Antibody Recognition of a Bacterial mRNA Interferase: A Case Study

The surface considered here belongs to a bacterial mRNA interferase, a toxin-type enzyme that cuts messenger RNA; the chain shown may be one domain of it. The binder was an antibody Fv, whose heavy chain (HC) and light chain (LC) covered neighboring parts of one face, made of loops, strand edges and the start of a helix. Residues are numbered sequentially along each chain shown.

Target, mRNA interferase: MKRGDVYWINFDPPRGRRPTVVIQNDIGNEVSGTIIVAIITTALRGKSYPTDVVLPDGILPQKNSRVLAGTIITIKKEDLGDYETSLPPDIMEQIDSALRVSLALDD

Starting antibody, HC then LC: VH: EVQLVESGGGLVQPGGSLRLSCSASGFTFDNYKMHWVRQVPGKGLVWISFTNSDEDTIAYADSVRGRFIISRDNAKNTLYLEMNNLRGEDTAVYYCARLDPRENDWGQGTLVTVSS VL: DIQLTQSPDSLAVSLGERATINCKSSQSLQLPGSKYSLLNWYQQRPGQPPRLLIHWASIRSSGVPDRFSGSGFGTDFTLTITSLQAEDVAIYYCQQDYGGRWTFGQGTKLEIK

A model of the two together, with the target as the first chain:
């Protein structure tokens, strides 16, 4: 697995089964037993944050998807479900910018 | 190292059946979509079918829908293609593959010949 | 289904020179708001299975030499091979996976002149 890969994960309710994007660096992805991911969700009914990154239709089976740069979770590698796809570099650049804002890394 | 090894090809009469297998190693098989792609000797590549890891999302090319059944056994790291009511136009080399942007791997193929 | 049409059907190019292969899609393959399109290029050498060269129209896959490059977006795509080598003799296919379907172009045979 590589940074930018999208995997499905079965979370406990109410979150349920959701796609996630790997945001951990690839050294950690290779050697660690855990992976850091950002949640992907569809059609938001709650708050919308400036750090949400809208994914283009066509990259995932679901339409109206967005990456939640404020919802970062560490999971065990064995808990990863299906690989779905990988995100192109320019979309990952948008996610990187959103993560920098979310985590206050450029101040 | 990723390896995909197809087997089960051979000579069959029109209307007959065959079951192809693809043994996978070198990756976590049960995390990936798997595909069958065929190629008539001397002709181009034609996508046939895929299944996701849980078999809850499956698709077929129109030319094989209703005759071919894709399946997988994740415990055995094996992909299957059950081919029924075979026709002359099904004669081809059949490849097992991953077709994802950064996870793209092909087997060597197995030849199916449908002939009277 | 999305149809992919390659041109030319075959070409012959001298060693060390440039080969250009085109692929046209019946529908746009562009991801909205991205510079990338869901168009891939494969090489199939004689007697071998296909090998992915380029994904997302312009990204070289791992282990692919720099002399291979892809360009284009939307409906019009180009594979360029510079400094042609003897091992580049193959059939080249474009392939799309937009909309949950996988289709291939008819192929382009590349030979040494």

HC faced an acidic patch on the target: D82 and Y83 in a loop, with E84 and D5 on strands. There HC R102 formed a salt bridge with D5, HC K33 bonded to the backbone of E84, and HC Y32 and D100 packed against Y83. LC covered a greasier region. Its L31 lay over P56, G58, I59 and P88, W56 covered S86 to P89, and Y36 sat on P88, P89 and D90, where the helix begins. LC S34 hydrogen-bonded to D90, and LC Y98 rested on G58. All structures and binding effects described here were computed, and none has been tested by experiment.

Single swaps were then tried in turn, each on the best design so far, called the working design.

1. The first variant examined was LC S34G, in CDR-L1. Predicted call: it strongly reduces binding. In the working design, the S34 side chain hydrogen-bonded to the target's D90. G34 only grazed that residue, and new packing of LC K35 on D90 did not make up the difference in the prediction. Glycine has no polar side chain to offer an acidic partner, which probably accounts for the loss. The working design stayed as it was.

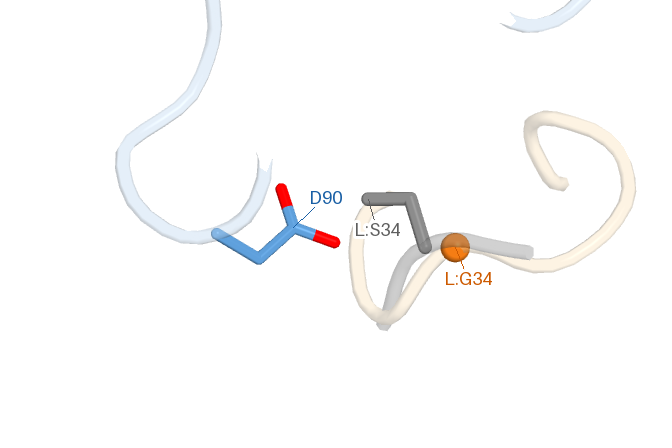
LC S34G beside target residue D90, with the old side chain in gray, the new one in orange and the target in blue. In every panel, a dashed line is a polar contact in that particular model; the description keeps to bonds found in a majority of the models.

2. Annotation for the binder: LC Y36L, also in CDR-L1, was predicted to make it bind the target far worse. Y36 had packed on the target's P88, P89 and D90. The model could not place L36 with any certainty, so no replacement contact can be described. Leucine is greasy but lacks an aromatic ring, and that ring may be what this proline-rich corner rewards. Y36 was kept.

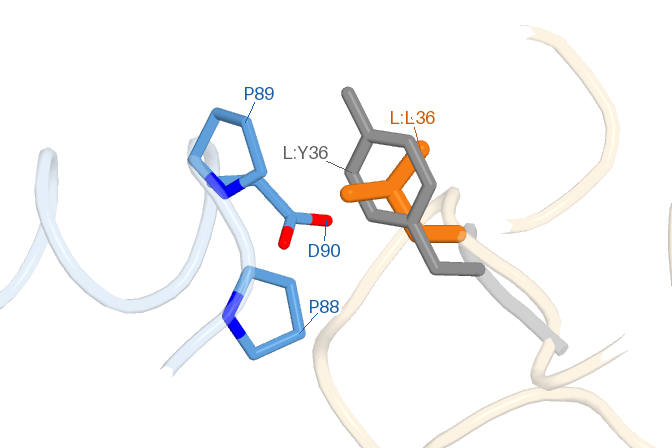
LC Y36L beside target residues P88, P89 and D90.

3. Variant LC S34N returned to the position facing D90; its predicted affinity versus the working design was much lower. The serine's hydrogen bond to the target's D90 was no longer seen, and the position of N34 was left unsettled. Asparagine is polar, so polarity alone seems not to be enough here. Its greater size may be the difficulty. S34 remained in place.

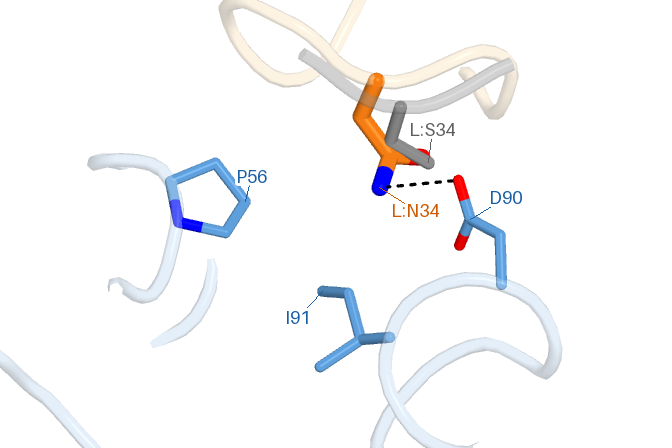
LC S34N beside target residues P56, D90 and I91.

4. If LC Y36N was introduced into the binder, binding to the target was expected to weaken greatly. The tyrosine's packing on P88, P89 and D90 had no dependable successor, because the model gave N36 no clear position. Asparagine is smaller than tyrosine, polar and without a ring, so it is probably a poor match for two prolines. The working design again kept Y36.

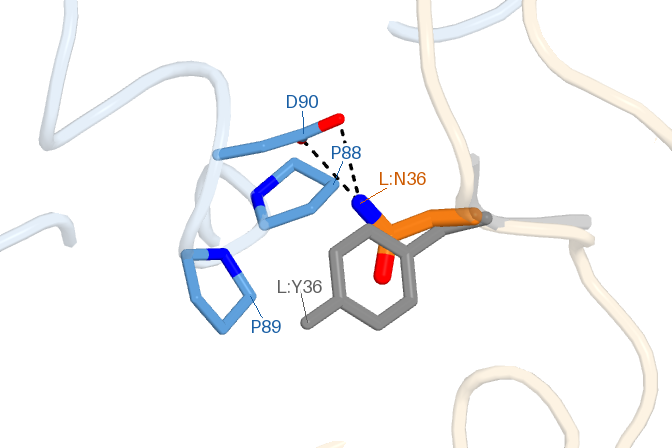
LC Y36N beside target residues P88, P89 and D90.

5. HC R102Q, in CDR-H3, compared with the working design, was predicted to reduce affinity for the target, plainly though not drastically. R102 had made a salt bridge with the target's D5, bonded through its side chain to the backbone of R3, and packed on S86. Q102 kept only slight contact with K2, D5 and S86. Glutamine is polar but uncharged, so the likeliest cost is the lost charge pairing with D5. R102 was retained.

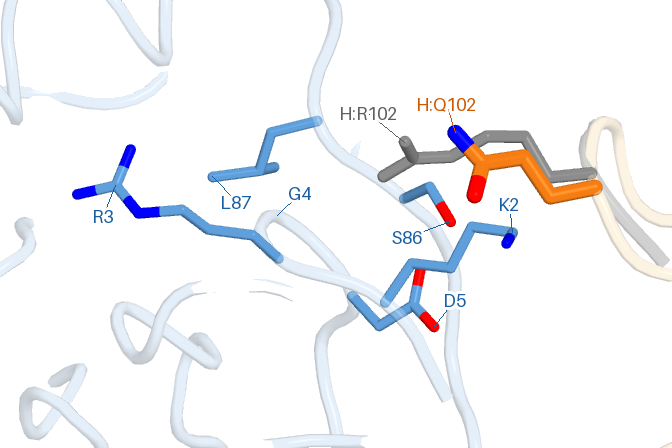
HC R102Q beside target residues K2, R3, G4, D5, S86 and L87.

6. Against the target, the LC Y98W variant, a swap in CDR-L3, was predicted to perform far better than the working design. Y98 had packed on G58 alone, whereas W98 covered both D57 and G58. Elsewhere, HC N31 gained a side-chain bond to the backbone of L80, LC L38 packed on I59, and the backbones of LC G99 and the target's G58 became hydrogen-bonded. Tryptophan's larger aromatic surface probably helped, though the contacts cannot show how much each gain contributed. Y98W was carried forward into the working design.

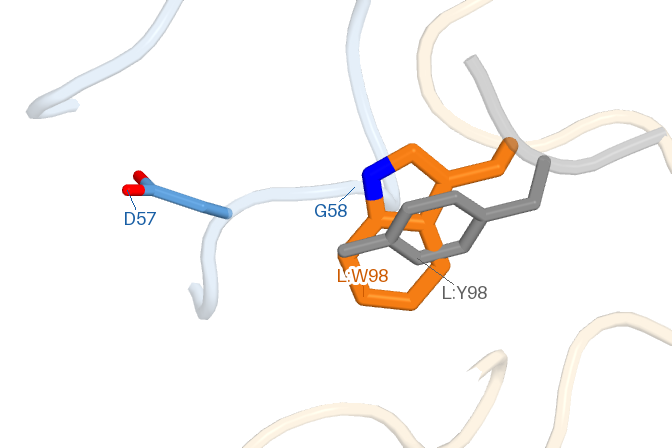
LC Y98W beside target residues D57 and G58.

7. The next variant looked at was HC P101L, beside R102 in CDR-H3. Predicted call: it does essentially nothing to binding. P101 had made only light contact with the target's Y83 and T85, while L101 packed on S86. Serine is small and polar, so it probably offers a greasy side chain little reward. The working design, now carrying W98, was left unchanged.

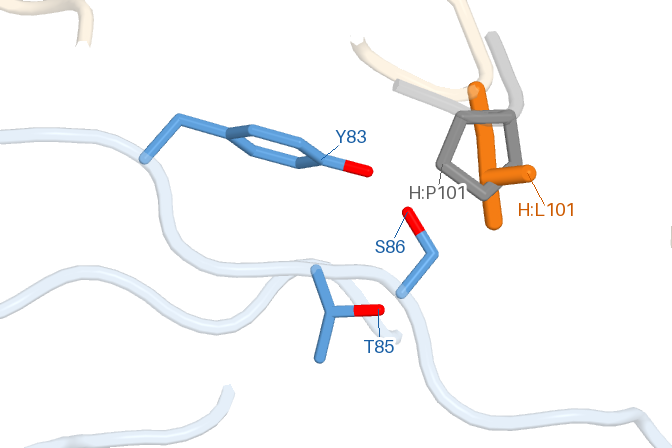
HC P101L beside target residues Y83, T85 and S86.

8. Annotation for the binder: LC W98N was predicted to make it bind the target worse. W98 had packed on D57 and G58, but N98 held no lasting contact with the target. Packing by HC D100 on Y83, LC L31 on G58 and LC L38 on I59 also disappeared. Asparagine has neither the bulk nor the aromatic surface of tryptophan, which is the simplest explanation. W98 stayed.

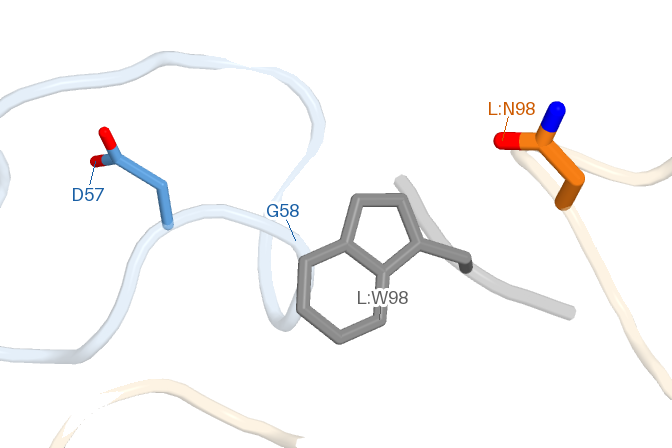
LC W98N beside target residues D57 and G58.

9. Variant LC P32V, in CDR-L1, had a predicted affinity higher than that of the working design. The local contact did not improve: P32 had packed on the target's P56, and V32 only brushed it. Elsewhere, LC S34 began packing on I91 and LC L38 on G58, while HC R102 lost a hydrogen bond to S86 and LC L31 lost its packing on G58. With gains and losses this mixed, the contacts do not clearly explain the benefit. P32V joined Y98W in the working design.

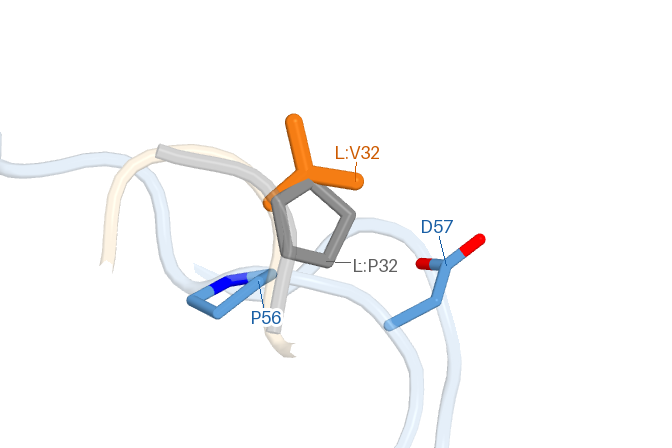
LC P32V beside target residues P56 and D57.

10. If HC N31K was introduced into the binder, a swap in CDR-H1, binding to the target was expected to stay about the same. N31 had bonded through its side chain to the backbones of L80 and G81, and backbone to backbone with Y83. K31 kept all but the G81 bond. HC R102 regained a bond to S86, but HC D54 now lay near D82, an acid beside an acid. Because most of the local bonding survived, a small effect is reasonable. N31 was kept.

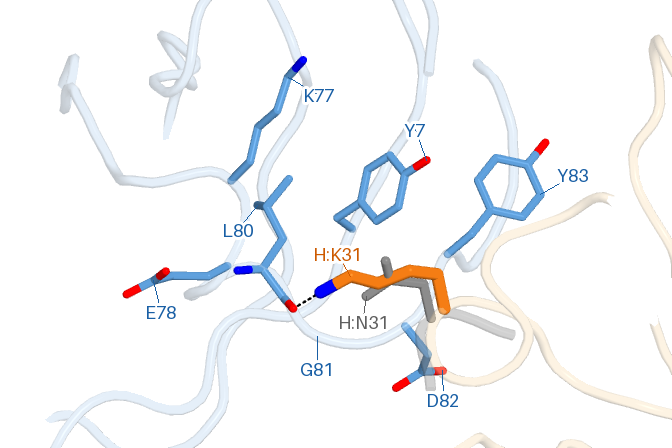
HC N31K beside target residues Y7, K77, E78, L80, G81, D82 and Y83.

11. HC R102Y, compared with the working design, was predicted to reduce affinity for the target. The arginine's salt bridge with D5 was replaced by packing of Y102 on S86. The backbone of LC G33 gained a bond to Q94, while the HC N31 side chain lost its bonds to the backbones of L80 and G81. An aromatic ring cannot supply the positive charge that D5 had been paired with, which probably matters most. R102 stayed.

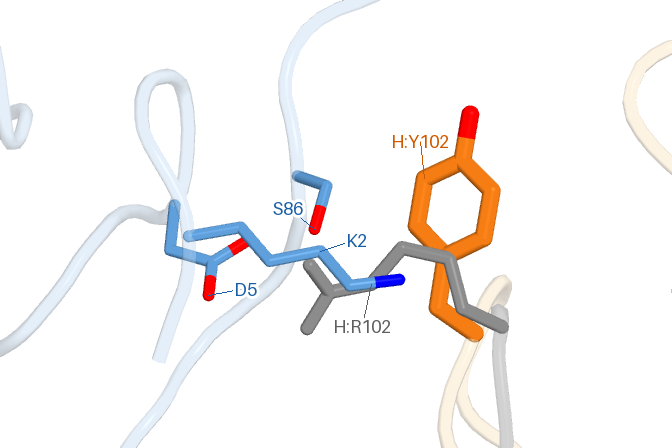
HC R102Y beside target residues K2, D5 and S86.

12. Against the target, the HC R102P variant was predicted to perform far worse than the working design. The salt bridge with D5 vanished, and P102 touched Y83 and S86 only lightly. A new hydrogen bond from the backbone of HC P101 to Y83 did not rescue the prediction. Proline is uncharged and short, so it can replace neither the charge nor the reach of arginine. The swap was not adopted.

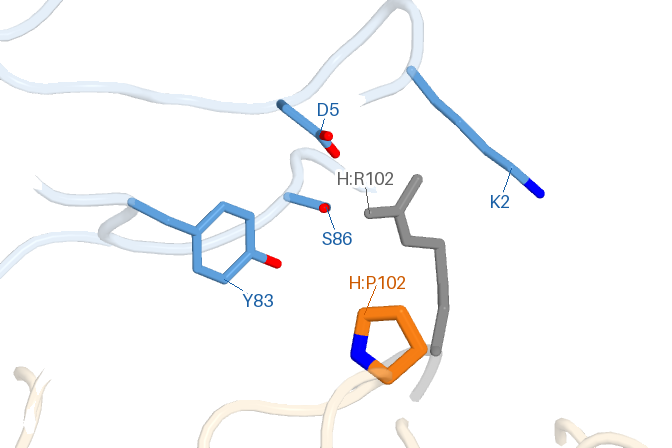
HC R102P beside target residues K2, D5, Y83 and S86.

13. Attention then moved to LC G33N, in CDR-L1. Predicted call: it leaves binding about the same. G33 had barely met the target's Q94, and N33 formed a hydrogen bond to it through its backbone, not its new side chain. That side chain therefore added no contact of its own, which fits the flat result. G33 was retained.

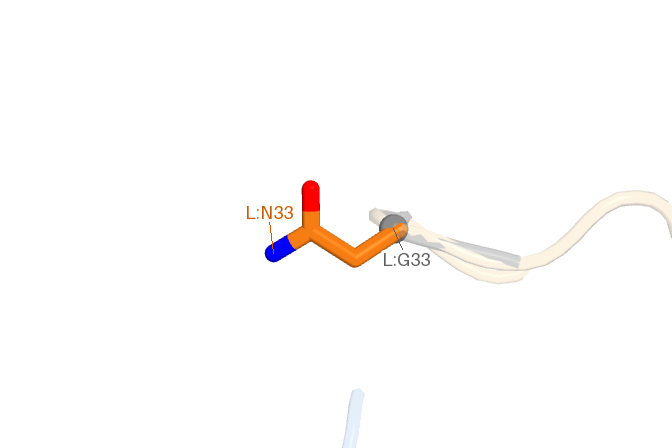
LC G33N, with no target residue close enough to be drawn.

14. Annotation for the binder: HC D56T, in CDR-H2, was predicted to make it bind the target no differently. Neither D56 nor T56 held a steady contact with the target. A swap from an acid to a small, neutral side chain probably counts for little where nothing is touched. The working design kept D56.

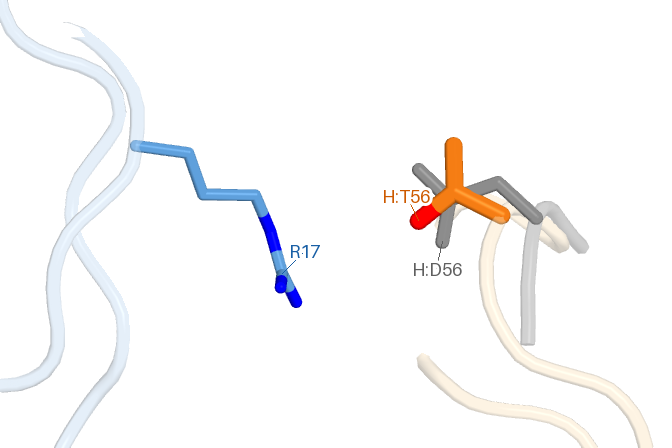
HC D56T beside target residue R17.

15. Variant LC S34L had a predicted affinity far lower than that of the working design. S34 had hydrogen-bonded to D90 and packed on I91; L34 kept the packing but lost the bond. Also gone were the LC K35 backbone bond to D90, the packing of LC Y36 on D90, and the HC N52 bond to D82. Leucine is bulkier than serine and cannot hydrogen-bond through its side chain, so it probably suits I91 but not D90. S34 stayed.

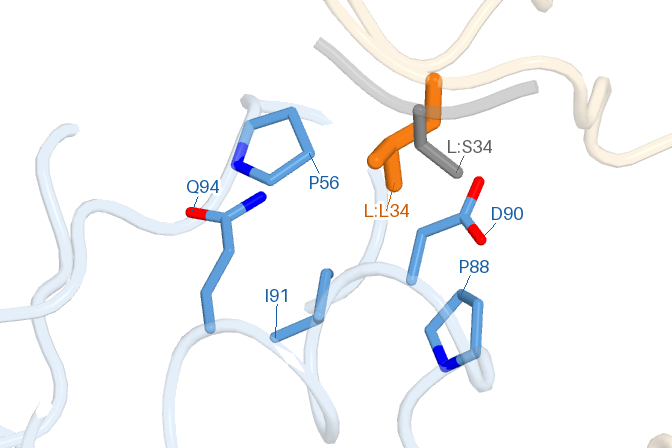
LC S34L beside target residues P56, P88, D90, I91 and Q94.

The best design overall was therefore the starting antibody with LC Y98W and LC P32V, predicted to bind far better than the start.

Final design, HC then LC: VH: EVQLVESGGGLVQPGGSLRLSCSASGFTFDNYKMHWVRQVPGKGLVWISFTNSDEDTIAYADSVRGRFIISRDNAKNTLYLEMNNLRGEDTAVYYCARLDPRENDWGQGTLVTVSS VL: DIQLTQSPDSLAVSLGERATINCKSSQSLQLVGSKYSLLNWYQQRPGQPPRLLIHWASIRSSGVPDRFSGSGFGTDFTLTITSLQAEDVAIYYCQQDWGGRWTFGQGTKLEIK

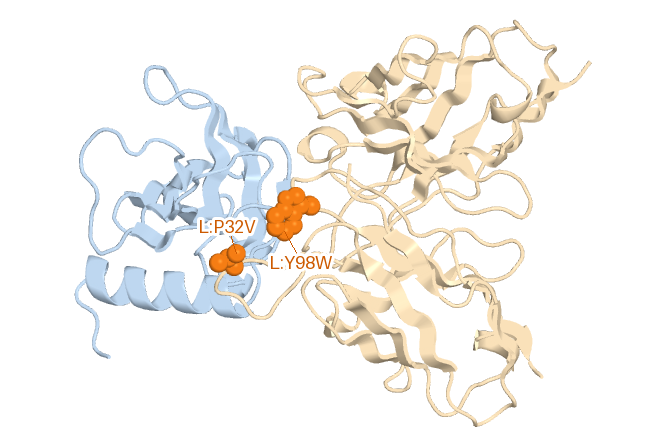
The whole final complex, with the target in pale blue, the binder in pale orange, and the side chains that differ from the start as orange spheres.

What this target wants from a binder, as far as the predictions go, is a positive charge on one side and a close aromatic fit on the other. At HC 102 they favor arginine, facing D5: glutamine, tyrosine and proline all lowered predicted binding, and proline did so most severely. Lysine was not tried. At LC 34 they favor serine, small and able to hydrogen-bond to D90. Glycine, asparagine and leucine each failed badly in the modeling, so neither small size, polarity nor greasy packing seems sufficient alone.

At LC 36 the predictions favor tyrosine against P88, P89 and D90, with leucine and asparagine both much poorer. At LC 98 they favor a broad aromatic side chain over D57 and G58, with tryptophan ahead of tyrosine and asparagine a poor substitute for tryptophan. Valine was preferred to proline at LC 32, for reasons the contacts leave open.

HC 31, HC 56, HC 101 and LC 33 tolerated the single swap tried at each, and so look like places to adjust other properties with care. What to avoid is removing the positive charge opposite D5, the hydrogen bond to D90, or the aromatic cover over the prolines and G58. General chemistry also advises against adding more acids near D5, D82 and E84, although no variant tested that directly.